The target is a bacterial ABM domain-containing protein.

Target sequence: MALQDQPAYIIKMRAKPGLGDQLFELATAGMKKSGSSDRFIMAREDEDPDVLWNFEVFRSEEVKDAYENGPLADELRDEIIGLLAEPPMRIPVHPYSALPADPS

Starting binder sequence: IRPEFMTKKQVTALVEVYLNEIQKKLDEGNLAEARRLVNEMVGVIILAGNKELEAVAEDAMREYFSSRMTYEEFAYILVKALMKQVKRNGQ

In silico complex, binder last:
């Protein structure tokens, strides 16, 4: 499947003041536990450690739907919401290009 | 006045002002400003420690995060839910 056919999200989350470490660890562990992403890159803003960005790419629309409707995603979202200072920003996208062009 | 020093009545009144402005920006199709105002309003609710309004906001955010709804749909739902609570608090 070409990279441009994979559904993805760009997500921004702002933790409550001082809770950035907790948010980052929870979000990272949750993504690893689910195994649903084909790849993800989780980053913190250099100048604001309470702000987290995530770019997550799913293998297919079907895999994305199965994860989003599943119990692991529900559990993760419930825990994350309590750490947030504002609503998450979630932008549905499809990747256009990458280096390397495909995941290993 | 900083949100953490506001009375419950002051927080409720300020949130109602935000809700009316957010509604206007949504109706105008100005999603960038609506988003900015939503983020400010939710921040005020959290800093003020208003548990009733915070619970309503968190429920809407959970619904948004757990579904495919757009931010615009989420914002309309959030405004409706918070306005309902604000009116209840004003009684």
């Amino acid at each position: 499947m070409a990279l441009q056919d994979q559904p993805a999200y760009i997500i921004k989350m702002r933790a409550k003041p001082g809770l950035g470490d907790q948010l980052f660890e929870l979000a990272t562990a949750g993504m690893k536990k689910s195994g649903s992403s084909d790849r993800f890159i989780m980053a913190r803003e250099d100048e604001d450690p309470d702000v987290l960005w995530n770019f997550e790419v799913f293998r297919s629309e079907e895999v994305k739907d199965a994860y989003e409707n599943g119990p692991l995603a529900d559990e993760l979202r419930d825990e994350i919401i309590g750490l947030l200072a504002e609503p998450p920003m979630r932008i549905p996208v499809h990747p256009y290009s990458a280096l390397p062009a495909d995941p290993s | 006045i900083r949100p953490e020093f506001m009375t419950k009545k002051q927080v409720t009144a300020l949130v109602e002002v935000y809700l009316n402005e957010i509604q206007k920006k949504l109706d105008e199709g100005n999603l960038a400003e609506a988003r900015r105002l939503v983020n400010e309003m939710v921040g005020v609710i959290i800093l003020a420690g208003n548990k009733e309004l915070e619970a309503v906001a968190e429920d809407a955010m959970r619904e948004y995060f757990s579904s495919r709804m757009t931010y615009e749909e989420f914002a309309y739902i959030l405004v409706k839910a918070l306005m309902k609570q604000v009116k209840r608090n004003g009684q």

Every structure and outcome here comes from computational prediction, and none has been measured in an experiment.

Q: Asn39, in helix 2 of the starting binder, rests against the target's Glu86. How would you characterise the impact of Asn39Leu on the bound state?

A: The bound state is predicted to be destabilised, so the starting binder remains the working design. The variant cannot be placed reliably on the target, leaving no contacts to interpret. A hydrocarbon side chain may be a poorer neighbour for a carboxylate than a polar amide is.

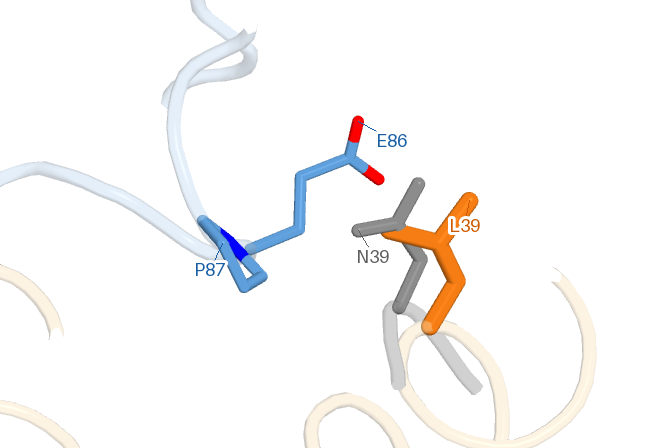
Asn39Leu is shown with the old side chain in gray, the new one in orange, and target residues Glu86 and Pro87 in blue. Each close-up shows one of several predicted models, with close polar atoms joined by dashes; the text goes by what most predictions agree on, which may be fewer bonds.

Q: Glu58, in binder helix 3, lies against the target's Ile81. If Glu58Gln were adopted, would it be worth keeping?

A: Yes, predicted binding improves, and Gln58 enters the working design. It still touches Ile81. Elsewhere, binder Arg62 settles against target Asp78, while binder Phe65 loses a backbone hydrogen bond to target Arg90. Glutamine keeps glutamate's reach without its charge, which probably suits a nonpolar contact with an acidic residue nearby.

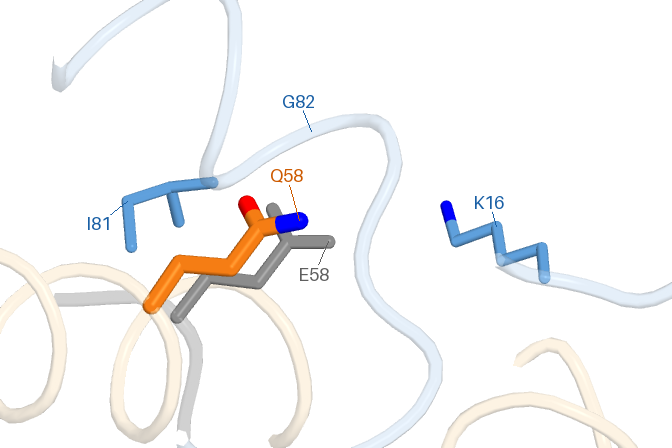
Glu58Gln is shown with target Lys16, Ile81 and Gly82.

Q: Phe65, also in binder helix 3, now touches the target's Met13, Arg77, Ile80, Ile81, Pro88 and Arg90. What does Phe65Leu do to the strength of the complex?

A: It greatly strengthens the modelled complex, and we keep the swap. Leu65 retains Arg77, Ile81 and Pro88, and its backbone regains the hydrogen bond to Arg90. Binder Arg62 also reaches target Ile81. The smaller hydrophobic side chain may let the backbone seat better, even though it touches less of the target.

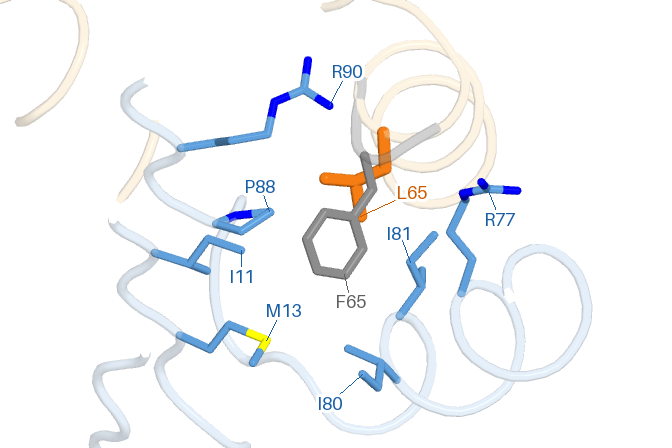
Phe65Leu is shown among target residues including Met13, Arg77, Ile80, Ile81, Pro88 and Arg90.

Q: The binder's Asn39 still sits against target Glu86. Would the Asn39Asp design be a stronger or a weaker candidate?

A: Much weaker, the prediction suggests, so Asn39 stays. Aspartate has nearly the same shape and still touches Glu86, but it brings two negative charges together. Repulsion is the likely cost.

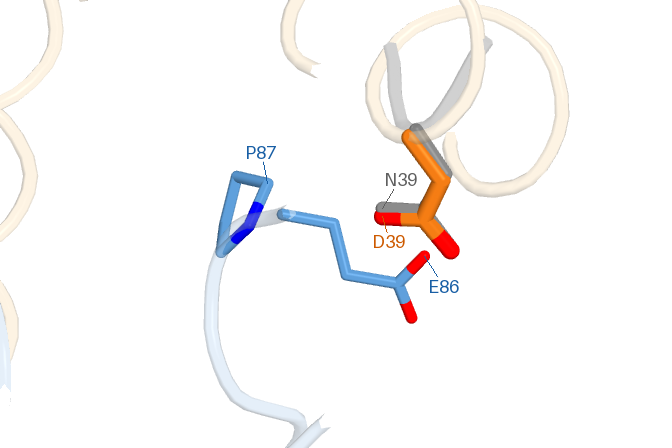
Asn39Asp is shown beside target Glu86 and Pro87.

Q: The binder's Gln58 leans on target Ile81. Does the Gln58Met design retain less affinity than the working design?

A: Yes, its computed affinity is far lower. Methionine touches Ile81 too, so the contacts do not explain the drop. Perhaps this position needs a polar tip that can interact with water.

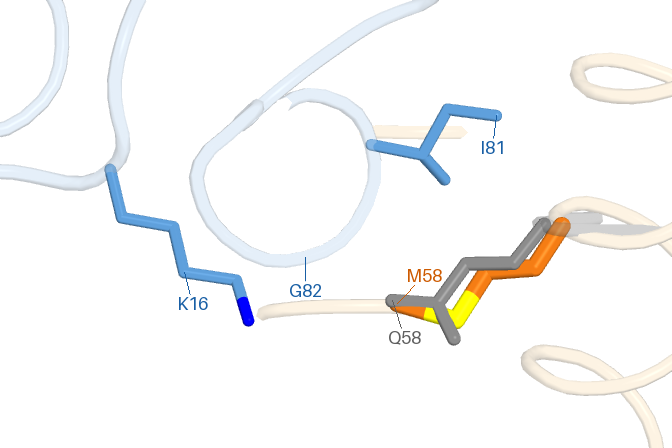
Gln58Met is shown with target Lys16, Ile81 and Gly82.

Q: Start again from binder Gln58 and its contact with target Ile81. Hypothetically, would Gln58Arg make binding worse or better?

A: Worse, by prediction. Arg58 keeps Ile81 and hydrogen-bonds to the backbone of target Asp78, and other binder residues gain contacts with target Pro88, Arg90 and Pro92. However, binder Val38, Val42 and Ile46 lose hold of target Pro87, Glu86 and Lys16, respectively. The longer side chain may shift the binder at the expense of helix 2.

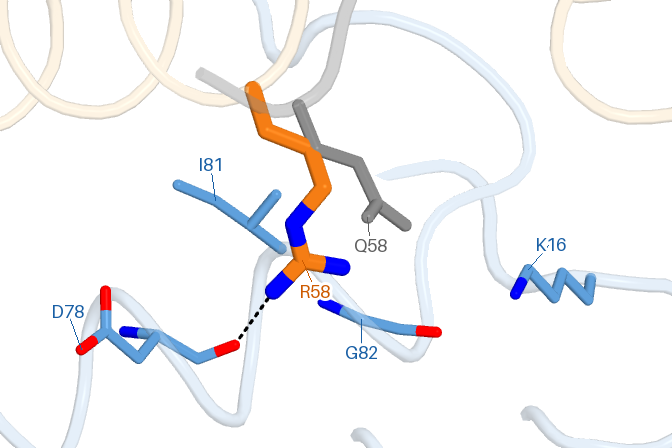
Gln58Arg is shown with target Lys16, Asp78, Ile81 and Gly82.

Q: Binder Leu65 nestles against target Arg77, Ile81 and Pro88, with its backbone bonded to Arg90. Arg68, in a binder loop, forms salt bridges with target Glu61 and Asp65, close to the positive Lys64. How do Leu65Glu and Arg68Leu together affect the bound state?

A: They are predicted to destabilise it severely, and neither is kept. No dependable bound arrangement emerges. Putting a charge against a largely nonpolar patch could be costly, as could removing the salt bridges, but this design cannot separate the two.

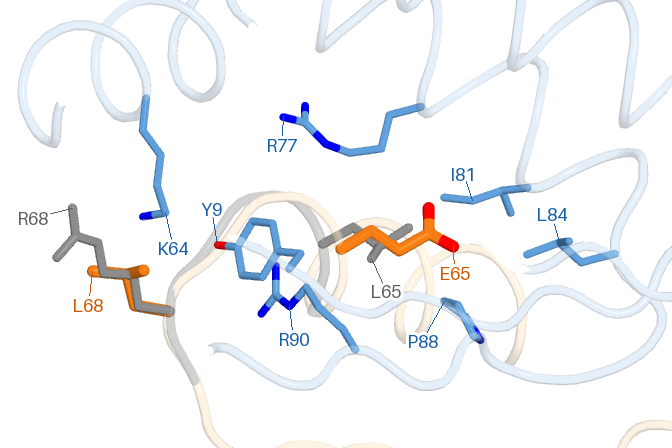
Leu65Glu and Arg68Leu are laid onto the working design's pose, with target residues including Lys64, Arg77, Ile81, Pro88 and Arg90.

Q: Ser67, in the same binder loop, hydrogen-bonds through its backbone to target Arg90. Would Ser67Gln be worth adopting?

A: No, predicted binding declines sharply. Gln67 only grazes Arg90, and the backbone bonds to that residue from binder positions 67 and 64 both disappear. Binder Arg62 also leaves target Ile81. A side chain can matter even where the backbone makes the contact, and small serine probably helps this loop take the required shape.

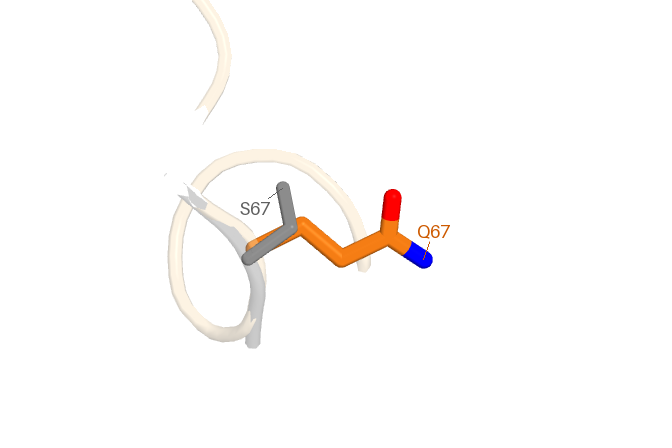
Ser67Gln is shown with no target residue close enough to be drawn.

Q: Gln58Asp replaces the binder glutamine that meets target Ile81. What does it do to the strength of the complex?

A: It weakens the modelled complex considerably. Asp58 hardly reaches Ile81, and binder Val42, Tyr64 and Leu65 lose their packing against target Glu86, Arg90 and Ile81, respectively. Shortening the side chain and restoring a negative charge probably both count against it.

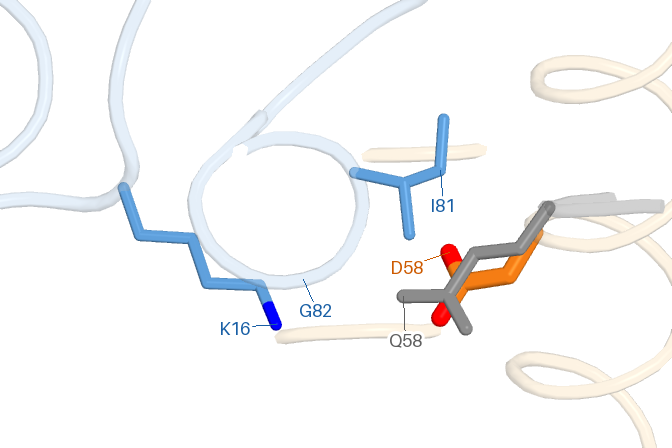
Gln58Asp is shown with target Lys16, Ile81 and Gly82.

Q: Arg35, in binder helix 2, touches target Met89, while Ser66, in binder helix 3, touches target Arg77. Would a design with Arg35Val and Ser66Lys be a stronger or a weaker candidate?

A: Much stronger, it seems from the prediction, and both swaps join the working design. Each new residue keeps its predecessor's partner. Binder Asn39 gains a hydrogen bond to target Glu86, binder Tyr64 gains one to the backbone of target Arg90, and binder Met61 reaches target Pro88. Valine may suit the nonpolar Met89, and lysine may benefit from the target's nearby Asp74, but neither can take the credit alone.

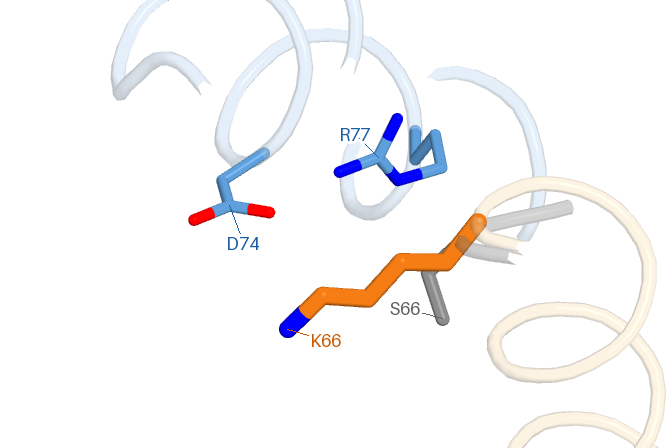
Ser66Lys is shown with target Asp74 and Arg77.

Q: Binder Asn39 now both touches and hydrogen-bonds to target Glu86. Does Asn39Lys leave less affinity than the working design has?

A: Yes, expected affinity falls. Lys39 still touches Glu86, but it loses the hydrogen bond, forms no salt bridge and approaches the target's positive Lys12. With both charges nearby, a neutral polar amide seems to fit better than leucine, aspartate or lysine.

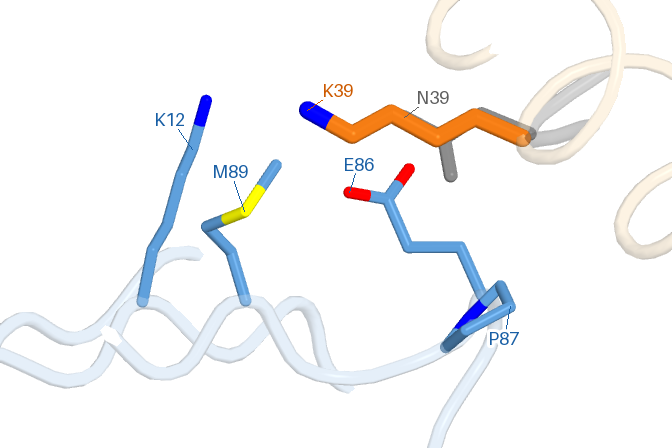
Asn39Lys is shown with target Lys12, Glu86, Pro87 and Met89.

Q: Binder Lys66 lies along target Arg77. Would Lys66Glu make this a worse binder or a better one?

A: A worse one, as modelled. Glu66 still touches Arg77 but sits near the target's negative Asp74, and binder Asn39 loses its hydrogen bond to target Glu86. Repulsion from Asp74 plausibly outweighs any attraction to the arginine.

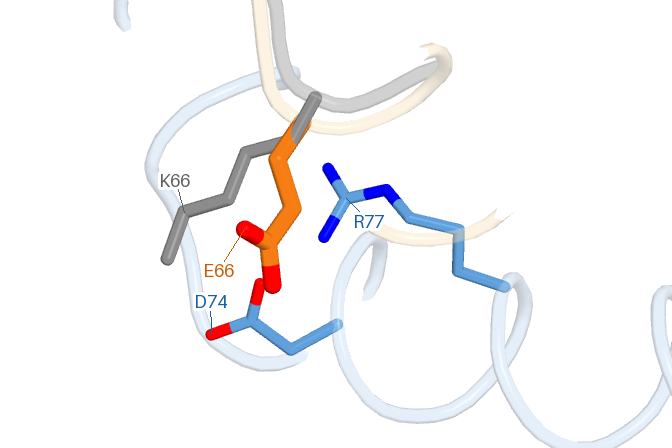
Lys66Glu is shown with target Asp74 and Arg77.

Q: Ile46, in binder helix 2, contacts target Lys16 and Ala85. How would you describe the effect of Ile46Glu on the bound state?

A: The computed bound state is less stable, so Ile46 stays. Glu46 forms a salt bridge with Lys16 but gives up isoleucine's packing, and binder Met61 leaves target Pro88. Since binder Glu54 already pairs with that lysine, another acid may add too little to repay the loss.

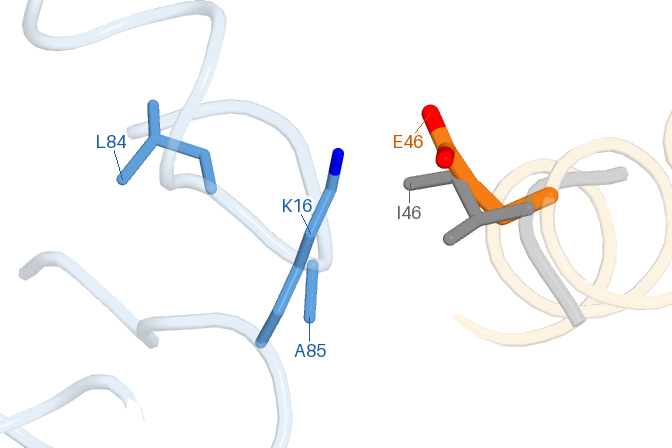
Ile46Glu is shown with target Lys16, Leu84 and Ala85.

Q: Binder Arg68 still pairs with target Glu61 and Asp65, near Lys64. If Arg68Pro were adopted, would it be worth keeping?

A: Not especially. Predicted binding barely changes, and Arg68 stays. Proline loses both salt bridges and only brushes target Arg90. The bridges may be worth little overall, perhaps because repulsion from Lys64 offsets them.

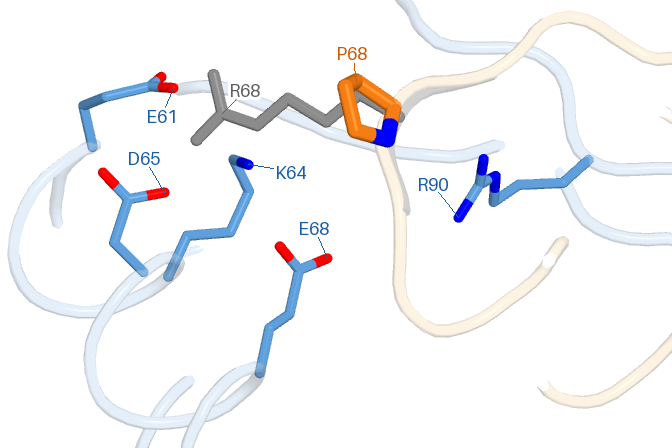
Arg68Pro is shown with target Glu61, Lys64, Asp65, Glu68 and Arg90.

Q: Arg68Met replaces the same binder arginine, the partner of target Glu61 and Asp65. What happens to the strength of the complex?

A: Nothing notable in the prediction, so the working design is unchanged. Met68 makes only glancing contact with target Tyr9, Lys64, Glu68 and Arg90. Tolerance of two such different residues suggests that Leu65Glu was the main liability when paired with Arg68Leu, although that remains an inference.

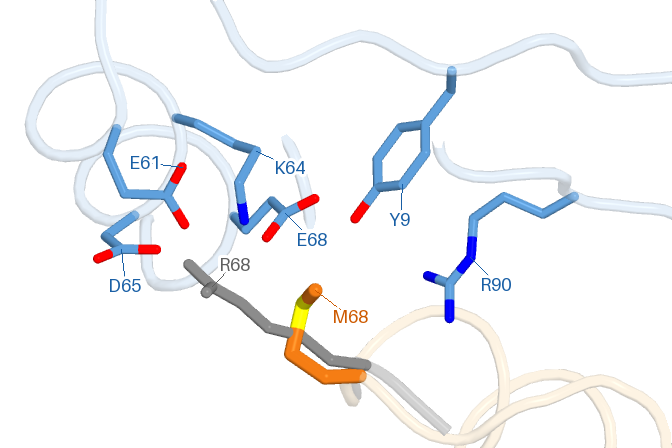
Arg68Met is shown with target Tyr9, Glu61, Lys64, Asp65, Glu68 and Arg90.

Q: Binder Gln58 remains against target Ile81. Would Gln58Trp give a stronger or a weaker candidate?

A: A far weaker one is predicted. Trp58 covers target Ile81 and Gly82, but target Lys16 loses both its contact with binder Ile46 and its salt bridge with binder Glu54. Binder Val42 also parts from target Glu86. The bulky ring probably wedges the neighbouring surfaces apart.

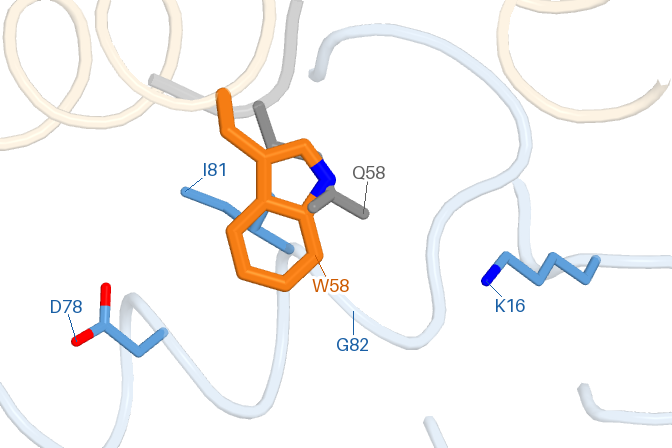
Gln58Trp is shown with target Lys16, Asp78, Ile81 and Gly82.

The best design of the series carries Arg35Val, Glu58Gln, Phe65Leu and Ser66Lys. Its interface is confidently modelled, and its predicted binding is far better than the starting binder's.

Final binder sequence: IRPEFMTKKQVTALVEVYLNEIQKKLDEGNLAEAVRLVNEMVGVIILAGNKELEAVAQDAMREYLKSRMTYEEFAYILVKALMKQVKRNGQ

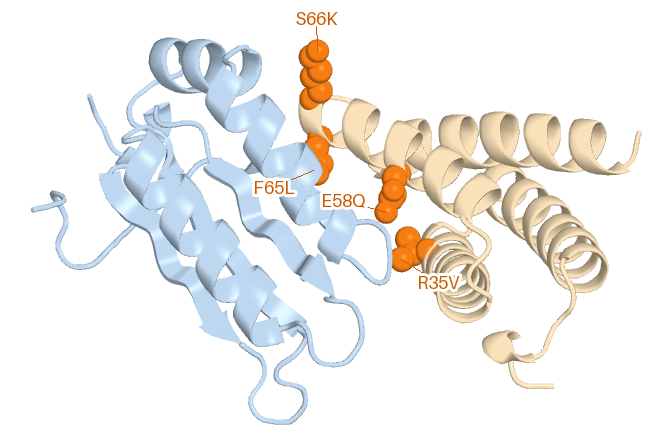
The whole final complex is shown with the target in pale blue, the binder in pale orange and the side chains that differ from the start as orange spheres.

What, then, does this target want? The predictions favor nonpolar packing over its Ile81 and its stretch from Ala85 to Met89, supplied by binder residues including Val38, Val42, Ile46, Met61, Tyr64 and Leu65. They also favor hydrogen bonds to target Arg90 from the binder's backbone at positions 64, 65, 67 and 69.

On the binder, they prefer leucine to phenylalanine at 65, small serine to glutamine at 67, and neutral amides at 39 and 58, asparagine and glutamine respectively. Val35 and Lys66 are favored as a pair, while position 68 tolerates losing its salt bridges.

The predictions argue against either charge or leucine at binder position 39, acids at 46, 66 and probably 65, and charged, bulky or nonpolar replacements at 58. Here a new salt bridge or hydrogen bond is not expected to pay when it costs the packing of binder helix 2.